Designing a nanobody against a DUF6894 domain

The target is a DUF6894 domain-containing protein from the bacterial family Sphingomonadaceae, and the sequence used here may be one domain of it. The binding site spans a helix, the loop that follows it and a strand near the C-terminus.

Target sequence: MARYLLHLHNRTGHTRDDEGLDLPDVAAARDEAIRSIRSILSSEILEGQMDLDGRIDICGEDGETLAVVRFSEAVQLKAEA

Starting design, a 123-residue nanobody: QVQLVESGGGLVQAGGSLRLSCAASESLSDSYAMGWFRQAPGPEREFVATILLGSPRTYYRNSVKGRFTISRDNAKNTVYLQMNNMKPEDTAVYYCAAVDLGYVNPNGEPDYWGQGTQVTVSS

In silico complex, binder last:
Amino acid sequence: MARYLLHLHNRTGHTRDDEGLDLPDVAAARDEAIRSIRSILSSEILEGQMDLDGRIDICGEDGETLAVVRFSEAVQLKAEA
Amino acid sequence: QVQLVESGGGLVQAGGSLRLSCAASESLSDSYAMGWFRQAPGPEREFVATILLGSPRTYYRNSVKGRFTISRDNAKNTVYLQMNNMKPEDTAVYYCAAVDLGYVNPNGEPDYWGQGTQVTVSS
């Protein structure tokens, strides 16, 4: 178990995660980042928008960046017919 | 395909409460989110709340945080929106929608949505 901070970067700016989550490893932190991105994208889709320009930086408590999950990694696009 | 059926709309006094239900005709996979958007007279629809079907994650429009609660009952393929302390600004047609987040439409549209239910908050 370690504490991970999931910082959001998107077109409008940077949102720090000051609270963090206790998770078993970086793989679990990536799964949480994907779910967070999906929640954000679902809200945009319900407003008739979708902006894939963004990422979550997964950091340790010491500030080291351990992984990056881009919004485009969290979803796939349907092919047009 | 999947049909979504909303119920529970109506007329309520300011400060009152309503609960909307949205029943899906079949189970949706864990890659889906379900949620609500609303449309008052005007060109733009508003996101209200979403919930992921594969995790307990919820997300709310800032103006409804603390007043509205989204929840789900997977056994019934149903999502609920509990609306408390309602305001005249909440007056709109509320639509339930479902989005496959594993495989999204390029134009950013939901996969399914219902016919809508009118919610009217009188002052």

Numbering runs sequentially along each chain, without an antibody scheme. In the starting design, the binder's framework and CDR2 loop meet the target helix between Glu32 and Glu47. Its CDR3 loop touches that helix too, and pairs with the target strand at Gln76 and Lys78. All structures and binding effects here are computed, not measured. Each variant is made from, and compared with, the best design so far, called the working design.

1. Problem: Would Asn105Leu/Pro106Glu hurt how this binder sticks to the target? Solution: No, it is predicted to have no real effect. Both CDR3 positions lie against target Lys78 before and after. Glu106, which has the backbone NH that proline lacks, adds a backbone hydrogen bond with Lys78 and touches target Leu77. Binder Tyr103 trades its Leu77 contact for hydrogen bonds to target Gln76 and Lys78. The extra bonds bring no clear gain, so the starting design remains the working design.

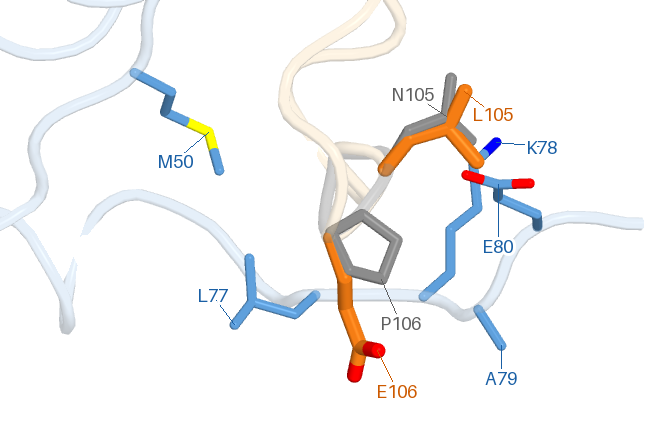
Asn105Leu/Pro106Glu near target Leu77 and Lys78, with old side chains gray, new ones orange and target residues blue. These views use one predicted model apiece and draw its polar contacts as dashes; the description keeps to bonds found in a majority of the models.

2. Problem: How would Leu101Ile/Val104Ile change the binder's engagement with the target? Solution: It is predicted to weaken engagement greatly. In CDR3, Leu101 rests on target Arg38 and Ser42. Binder Val104 fits among target Met50, Val75 and Leu77 while its backbone pairs with the strand. The variant cannot be placed reliably, which suggests that shape matters as well as hydrophobicity at one or both positions.

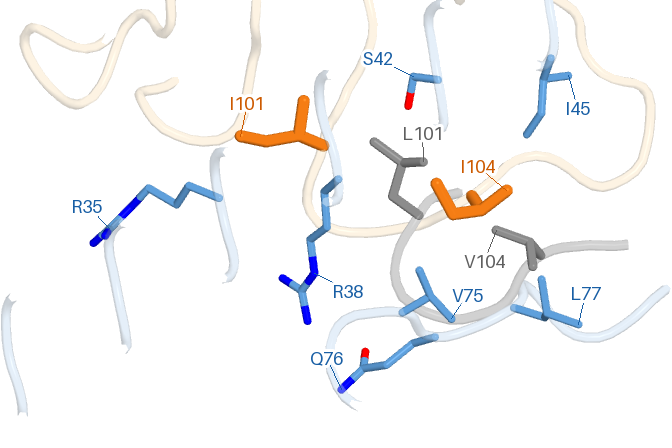
Leu101Ile/Val104Ile beside target Arg38, Ser42, Val75 and Leu77.

3. Problem: Does Gly102Gln/Asp111Glu impair binding to the target? Solution: Yes, predicted binding is severely impaired. In CDR3, Gly102 makes a backbone hydrogen bond with target Gln76, and Asp111 forms a salt bridge with target Lys78. No dependable complex emerges for the variant. Glutamine may crowd the strand pairing, or the longer glutamate may misplace its charge.

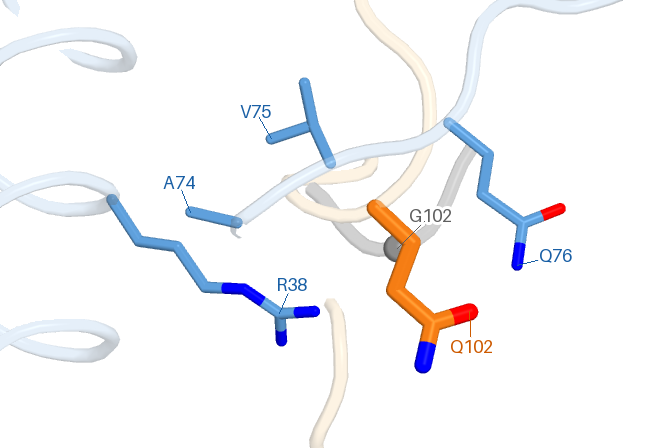
Gly102Gln laid onto the working design's pose, near target Arg38, Val75 and Gln76.

4. Problem: Would Thr50Phe/Val99Trp hurt the binder's hold on the target? Solution: Yes, it is predicted to hurt badly. CDR2 Thr50 hydrogen-bonds to target Ser42 and touches Leu46, while CDR3 Val99 meets target Ile45. With both substitutions, the binder's position becomes uncertain. Two aromatic rings probably need more room than this helix face offers, and phenylalanine also lacks threonine's hydroxyl.

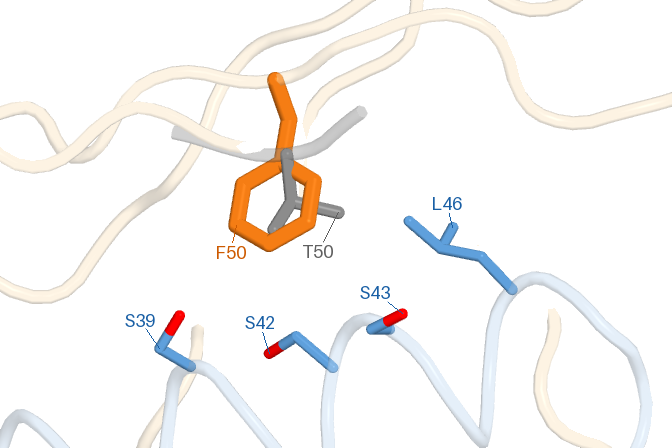
Thr50Phe facing target Ser39, Ser42, Ser43 and Leu46.

5. Problem: How would Tyr59Leu/Asn105Leu change engagement with the target? Solution: It is predicted to strengthen engagement, and this becomes the working design. CDR2 Tyr59 lies against target Ser39 and Ser43, whereas leucine only grazes them and Ile40. Binder Leu105 keeps the contact with target Lys78, whose hydrocarbon stem may suit it. Binder Val104 gains target Ile45, although binder Thr50 loses some packing and binder Arg45 loses a hydrogen bond. These mixed contacts do not explain the gain, and neither substitution can be credited alone.

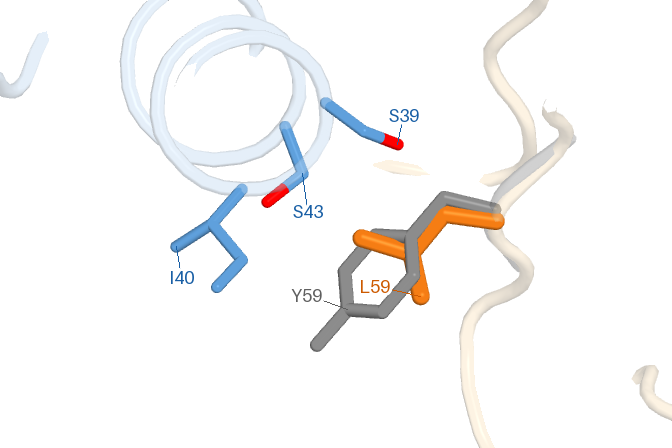
Tyr59Leu beside target Ser39, Ile40 and Ser43.

6. Problem: Does Ala97Asp/Gly108Phe impair binding? Solution: Yes, modelled binding falls sharply. In CDR3, Ala97 brushes target Leu46, and Gly108 shares a backbone hydrogen bond with target Gln49. The variant has no trustworthy binding geometry. A charge beside the hydrophobic leucine could be costly, as could losing glycine's flexibility.

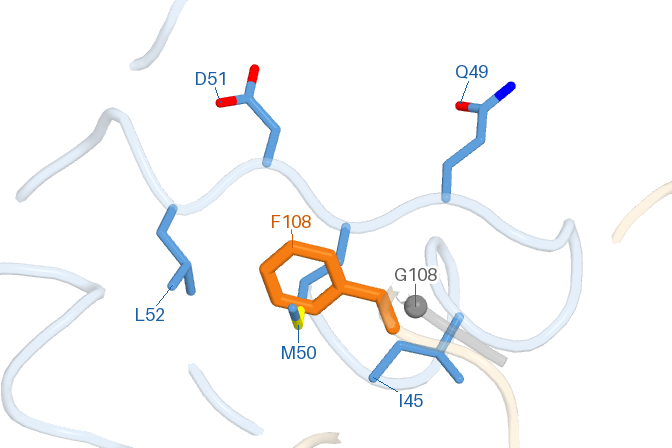
Gly108Phe laid onto the working design's pose, near target Ile45, Gln49 and Met50.

7. Problem: Would Pro110Leu/Asp111Gln hurt how the binder sticks? Solution: Yes, it is expected to hurt a great deal. CDR3 Pro110 sits against target Ile45, and its neighbor Asp111 pairs with target Lys78. The new contacts cannot be read with confidence. Neutral glutamine cannot keep a salt bridge, however, and removing proline may loosen the loop.

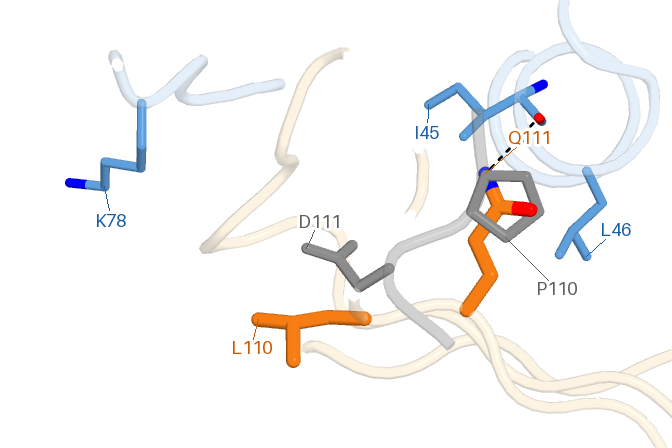
Pro110Leu/Asp111Gln with target Ile45, Leu46 and Lys78.

8. Problem: How would Leu52Ile/Ser55Ala change engagement? Solution: It weakens predicted engagement by a wide margin. In CDR2, Leu52 leans on target Arg35 and Ser55 just reaches it. The variant finds no convincing fit. Moving a branch or removing a hydroxyl might reshape the loop, but such modest contacts do not account for so large a loss.

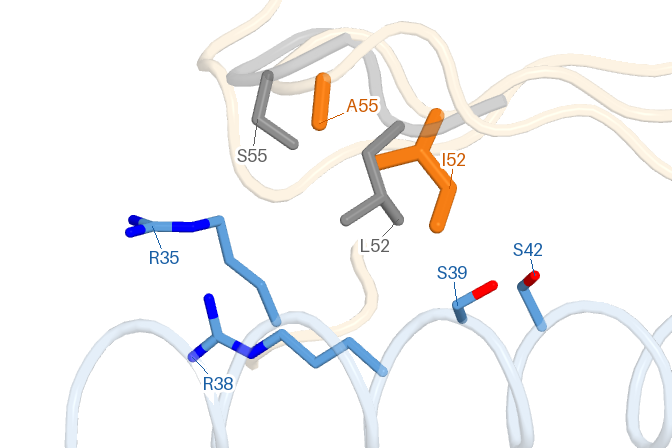
Leu52Ile/Ser55Ala near target Arg35, Arg38 and Ser39.

9. Problem: Does Leu101Val/Asp111His impair binding to the target? Solution: Yes, computed binding is much poorer, with no reliable structure for the complex. In CDR3, valine may be too short to replace leucine against target Arg38 and Ser42, and histidine offers target Lys78 no negative charge. Either substitution could be responsible.

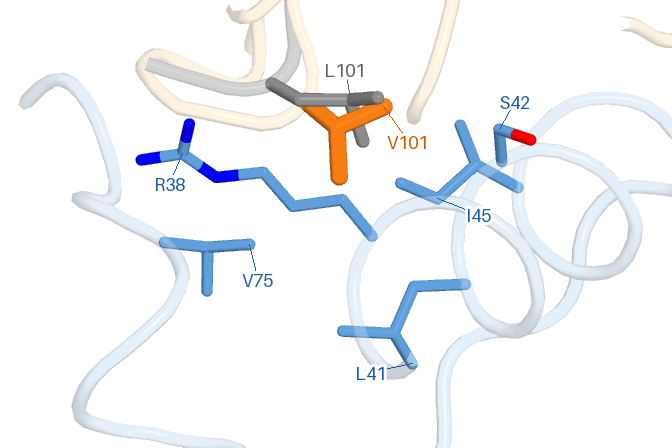
Leu101Val facing target Arg38, Leu41 and Ser42.

10. Problem: Would Leu59Arg/Gly108Tyr hurt the binder's hold? Solution: Yes, it is predicted to hurt. CDR2 Arg59 makes fuller contact than leucine with target Ser39 and Ile40, and hydrogen-bonds to Ser43. CDR3 Tyr108 reaches target Met50 but gives up glycine's backbone bond with Gln49. Target Glu47 also loses its salt bridge with binder Arg61 and its contact with binder Arg45. The losses appear to outweigh the additions.

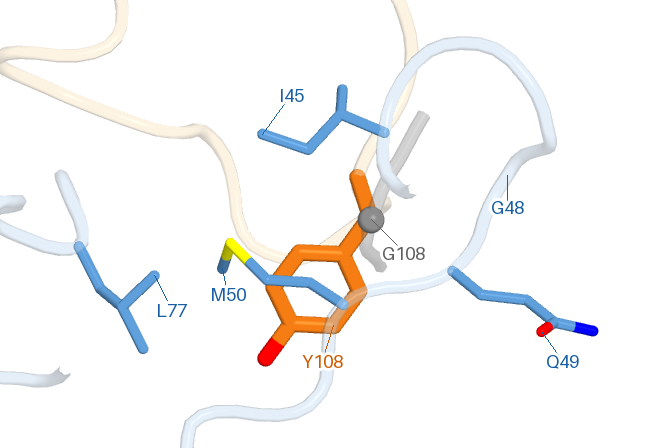
Gly108Tyr beside target Gly48, Gln49 and Met50.

11. Problem: How would Val99Leu change engagement with the target? Solution: It is predicted to weaken engagement severely. CDR3 Val99 lies against target Ile45, and with leucine there the binder can no longer be docked with confidence. Leucine is also hydrophobic and only one carbon larger, so this position seems to need valine's compact, beta-branched shape.

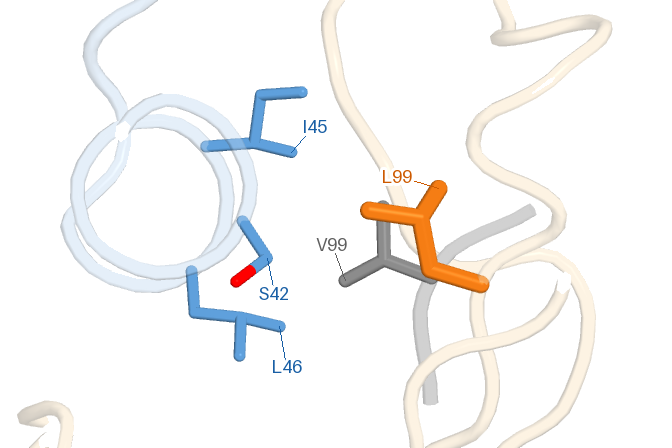
Val99Leu near target Ser42, Ile45 and Leu46.

12. Problem: Does Ala97Tyr impair binding? Solution: Yes, predicted binding is greatly impaired. Ala97, at the base of CDR3, makes only slight contact with target Leu46, and the tyrosine variant yields no credible complex. A light contact need not mean spare room: the ring may crowd the target or the binder's own residues.

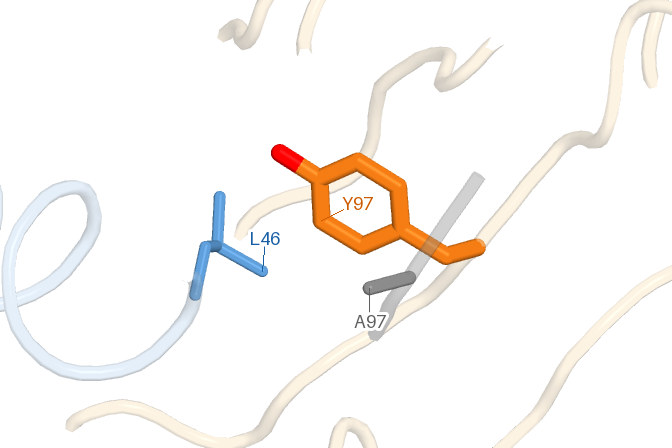
Ala97Tyr beside target Leu46.

13. Problem: Would Gly108Glu hurt how the binder sticks? Solution: Yes, a large loss is predicted. CDR3 Gly108 bonds through its backbone to target Gln49, and glutamate leaves the binding arrangement in doubt. Variants carrying phenylalanine or tyrosine here also fare worse, though each has a second substitution. The loop may depend on a conformation that glycine adopts most easily.

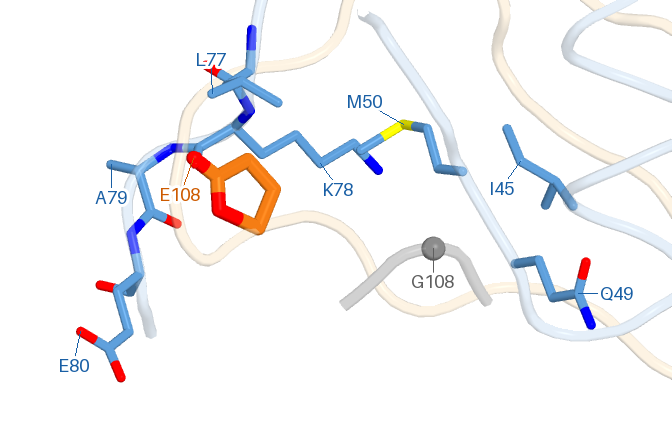
Gly108Glu laid onto the working design's pose, near target Gln49, Met50 and Leu77.

14. Problem: How would Leu59Gln/Tyr103Ser change engagement? Solution: Modelled engagement becomes far weaker, with no well-defined placement. CDR2 Leu59 only skims the target helix, but CDR3 Tyr103 lies along target Gln76 and Lys78 and hydrogen-bonds to Gln76. Serine probably cannot cover that surface, although the polar glutamine at position 59 may also contribute.

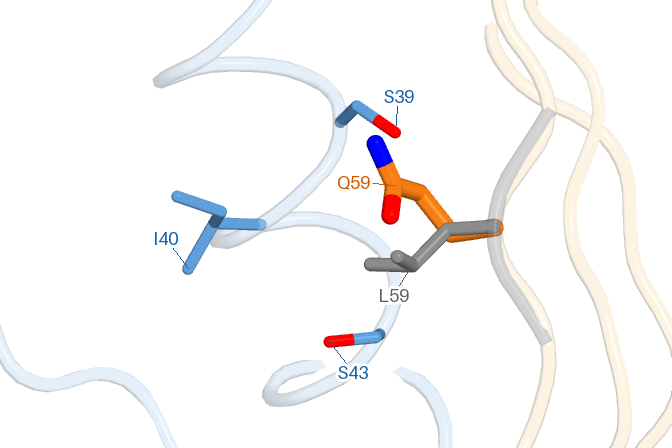
Leu59Gln laid onto the working design's pose, near target Ser39, Ile40 and Ser43.

15. Problem: Does Val104Ile/Gly108Leu impair binding to the target? Solution: Yes, binding is expected to suffer heavily. CDR3 Val104 nestles among target Ile45, Met50, Val75 and Leu77, while binder Gly108 bonds to target Gln49. The variant's structure is too uncertain to interpret. Added bulk could disturb either position, and the harm from Gly108Glu alone cautions against blaming only isoleucine.

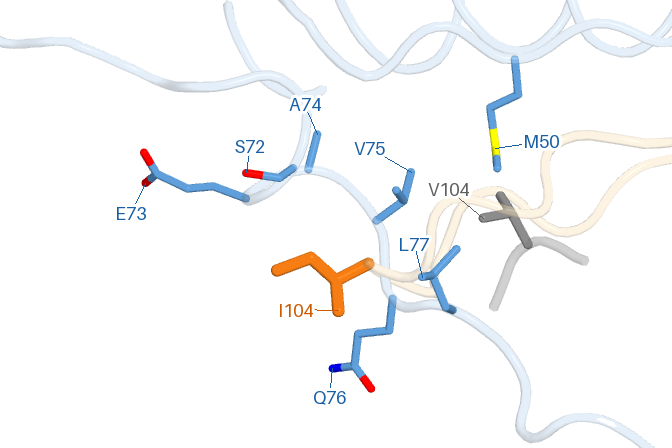
Val104Ile laid onto the working design's pose, near target Met50, Val75 and Leu77.

16. Problem: Would Pro106Glu hurt the binder's hold? Solution: No, it is predicted to help, and it joins the working design. CDR3 Pro106 only brushes target Met50, Leu77 and Lys78. Glutamate settles against target Leu77, Lys78 and Ala79 and adds a backbone hydrogen bond with Lys78, plausibly extending the strand pairing. Binder Arg45 and Tyr103 each gain a hydrogen bond, and binder Leu105 reaches target Glu80. This sequence differs from the first variant only in having leucine for tyrosine at position 59, so the background appears to matter.

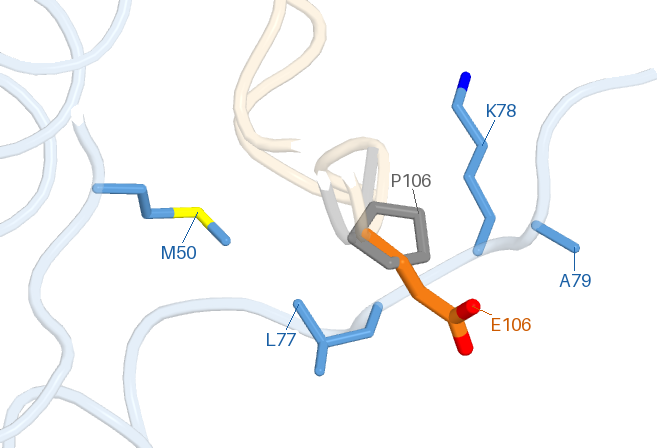
Pro106Glu with target Met50, Leu77, Lys78 and Ala79.

17. Problem: How would Ser31Phe/Leu101Met change engagement? Solution: It is predicted to weaken engagement drastically. CDR1 Ser31 has no consistent target contact, whereas CDR3 Leu101 meets target Arg38 and Ser42. No clear binding mode is found for the variant. Flexible methionine may fit less well than leucine, but an indirect effect of phenylalanine cannot be excluded.

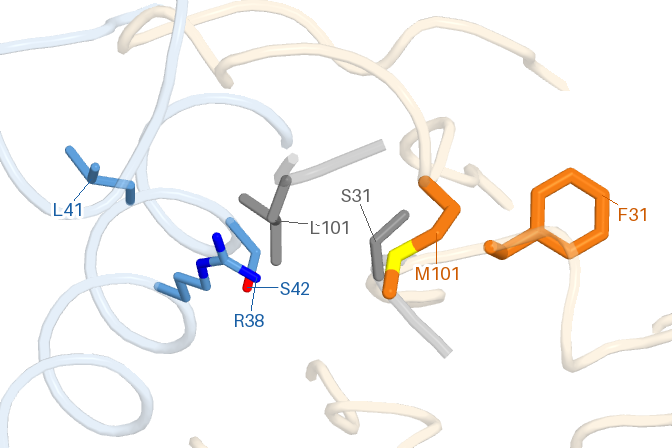
Ser31Phe/Leu101Met laid onto the working design's pose, with target Arg38, Leu41 and Ser42.

18. Problem: Does Arg57His/Leu105Phe impair binding? Solution: No, it improves predicted binding, and both substitutions are kept. In CDR2, histidine replaces arginine's salt bridge to target Glu32 with a hydrogen bond, staying against target Arg35 but leaving Ser36 and Ser39. CDR3 Phe105 retains target Lys78 and Glu80 and extends to Ala81. Binder Leu52 gains target Ser39, while binder Tyr103 gains target Leu77 and loses its hydrogen bond to Gln76. Broader coverage of the target's tail may help, but the two substitutions are not tested separately.

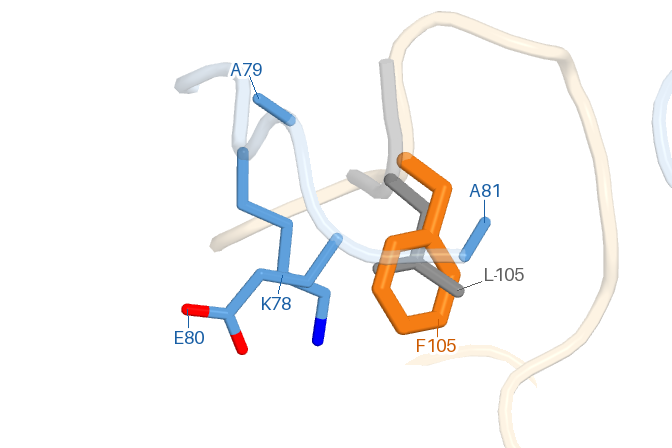
Leu105Phe alongside target Lys78, Ala79, Glu80 and Ala81.

The best design overall carries Arg57His/Tyr59Leu/Asn105Phe/Pro106Glu. It is predicted to bind far better than the starting design, and its interface is modelled with confidence.

Final sequence: QVQLVESGGGLVQAGGSLRLSCAASESLSDSYAMGWFRQAPGPEREFVATILLGSPHTLYRNSVKGRFTISRDNAKNTVYLQMNNMKPEDTAVYYCAAVDLGYVFENGEPDYWGQGTQVTVSS

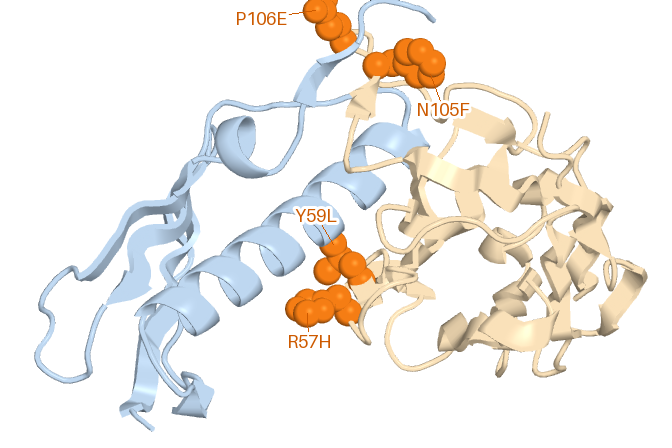
The whole final complex, with the target pale blue, the binder pale orange and side chains that differ from the start as orange spheres.

Along the target's C-terminal strand, the predictions favor backbone pairing through binder Gly102, Val104 and Glu106. Val104 fills a hydrophobic patch, aromatic Tyr103 and Phe105 cover the strand and tail, and Asp111 supplies a negative charge for target Lys78.

Against the helix, they favor closely fitted hydrophobic side chains: binder Val99 and Pro110 at target Ile45, and binder Leu101 at target Arg38 and Ser42, with binder Thr50 adding a hydrogen bond. The CDR2 edge accepts His57 and Leu59 alongside Leu52. Framework Phe37, Arg45, Phe47 and Arg61 surround target Leu46 and Glu47, though no variant tests them.

The predictions argue most directly against enlarging binder Ala97 or Val99 and against replacing Gly108. Paired substitutions also suggest caution at binder positions 50, 52, 101 to 104, 110 and 111, even when a swap looks conservative. Overall, they favor preserving the snug center of the interface while extending contact toward the target's C-terminus.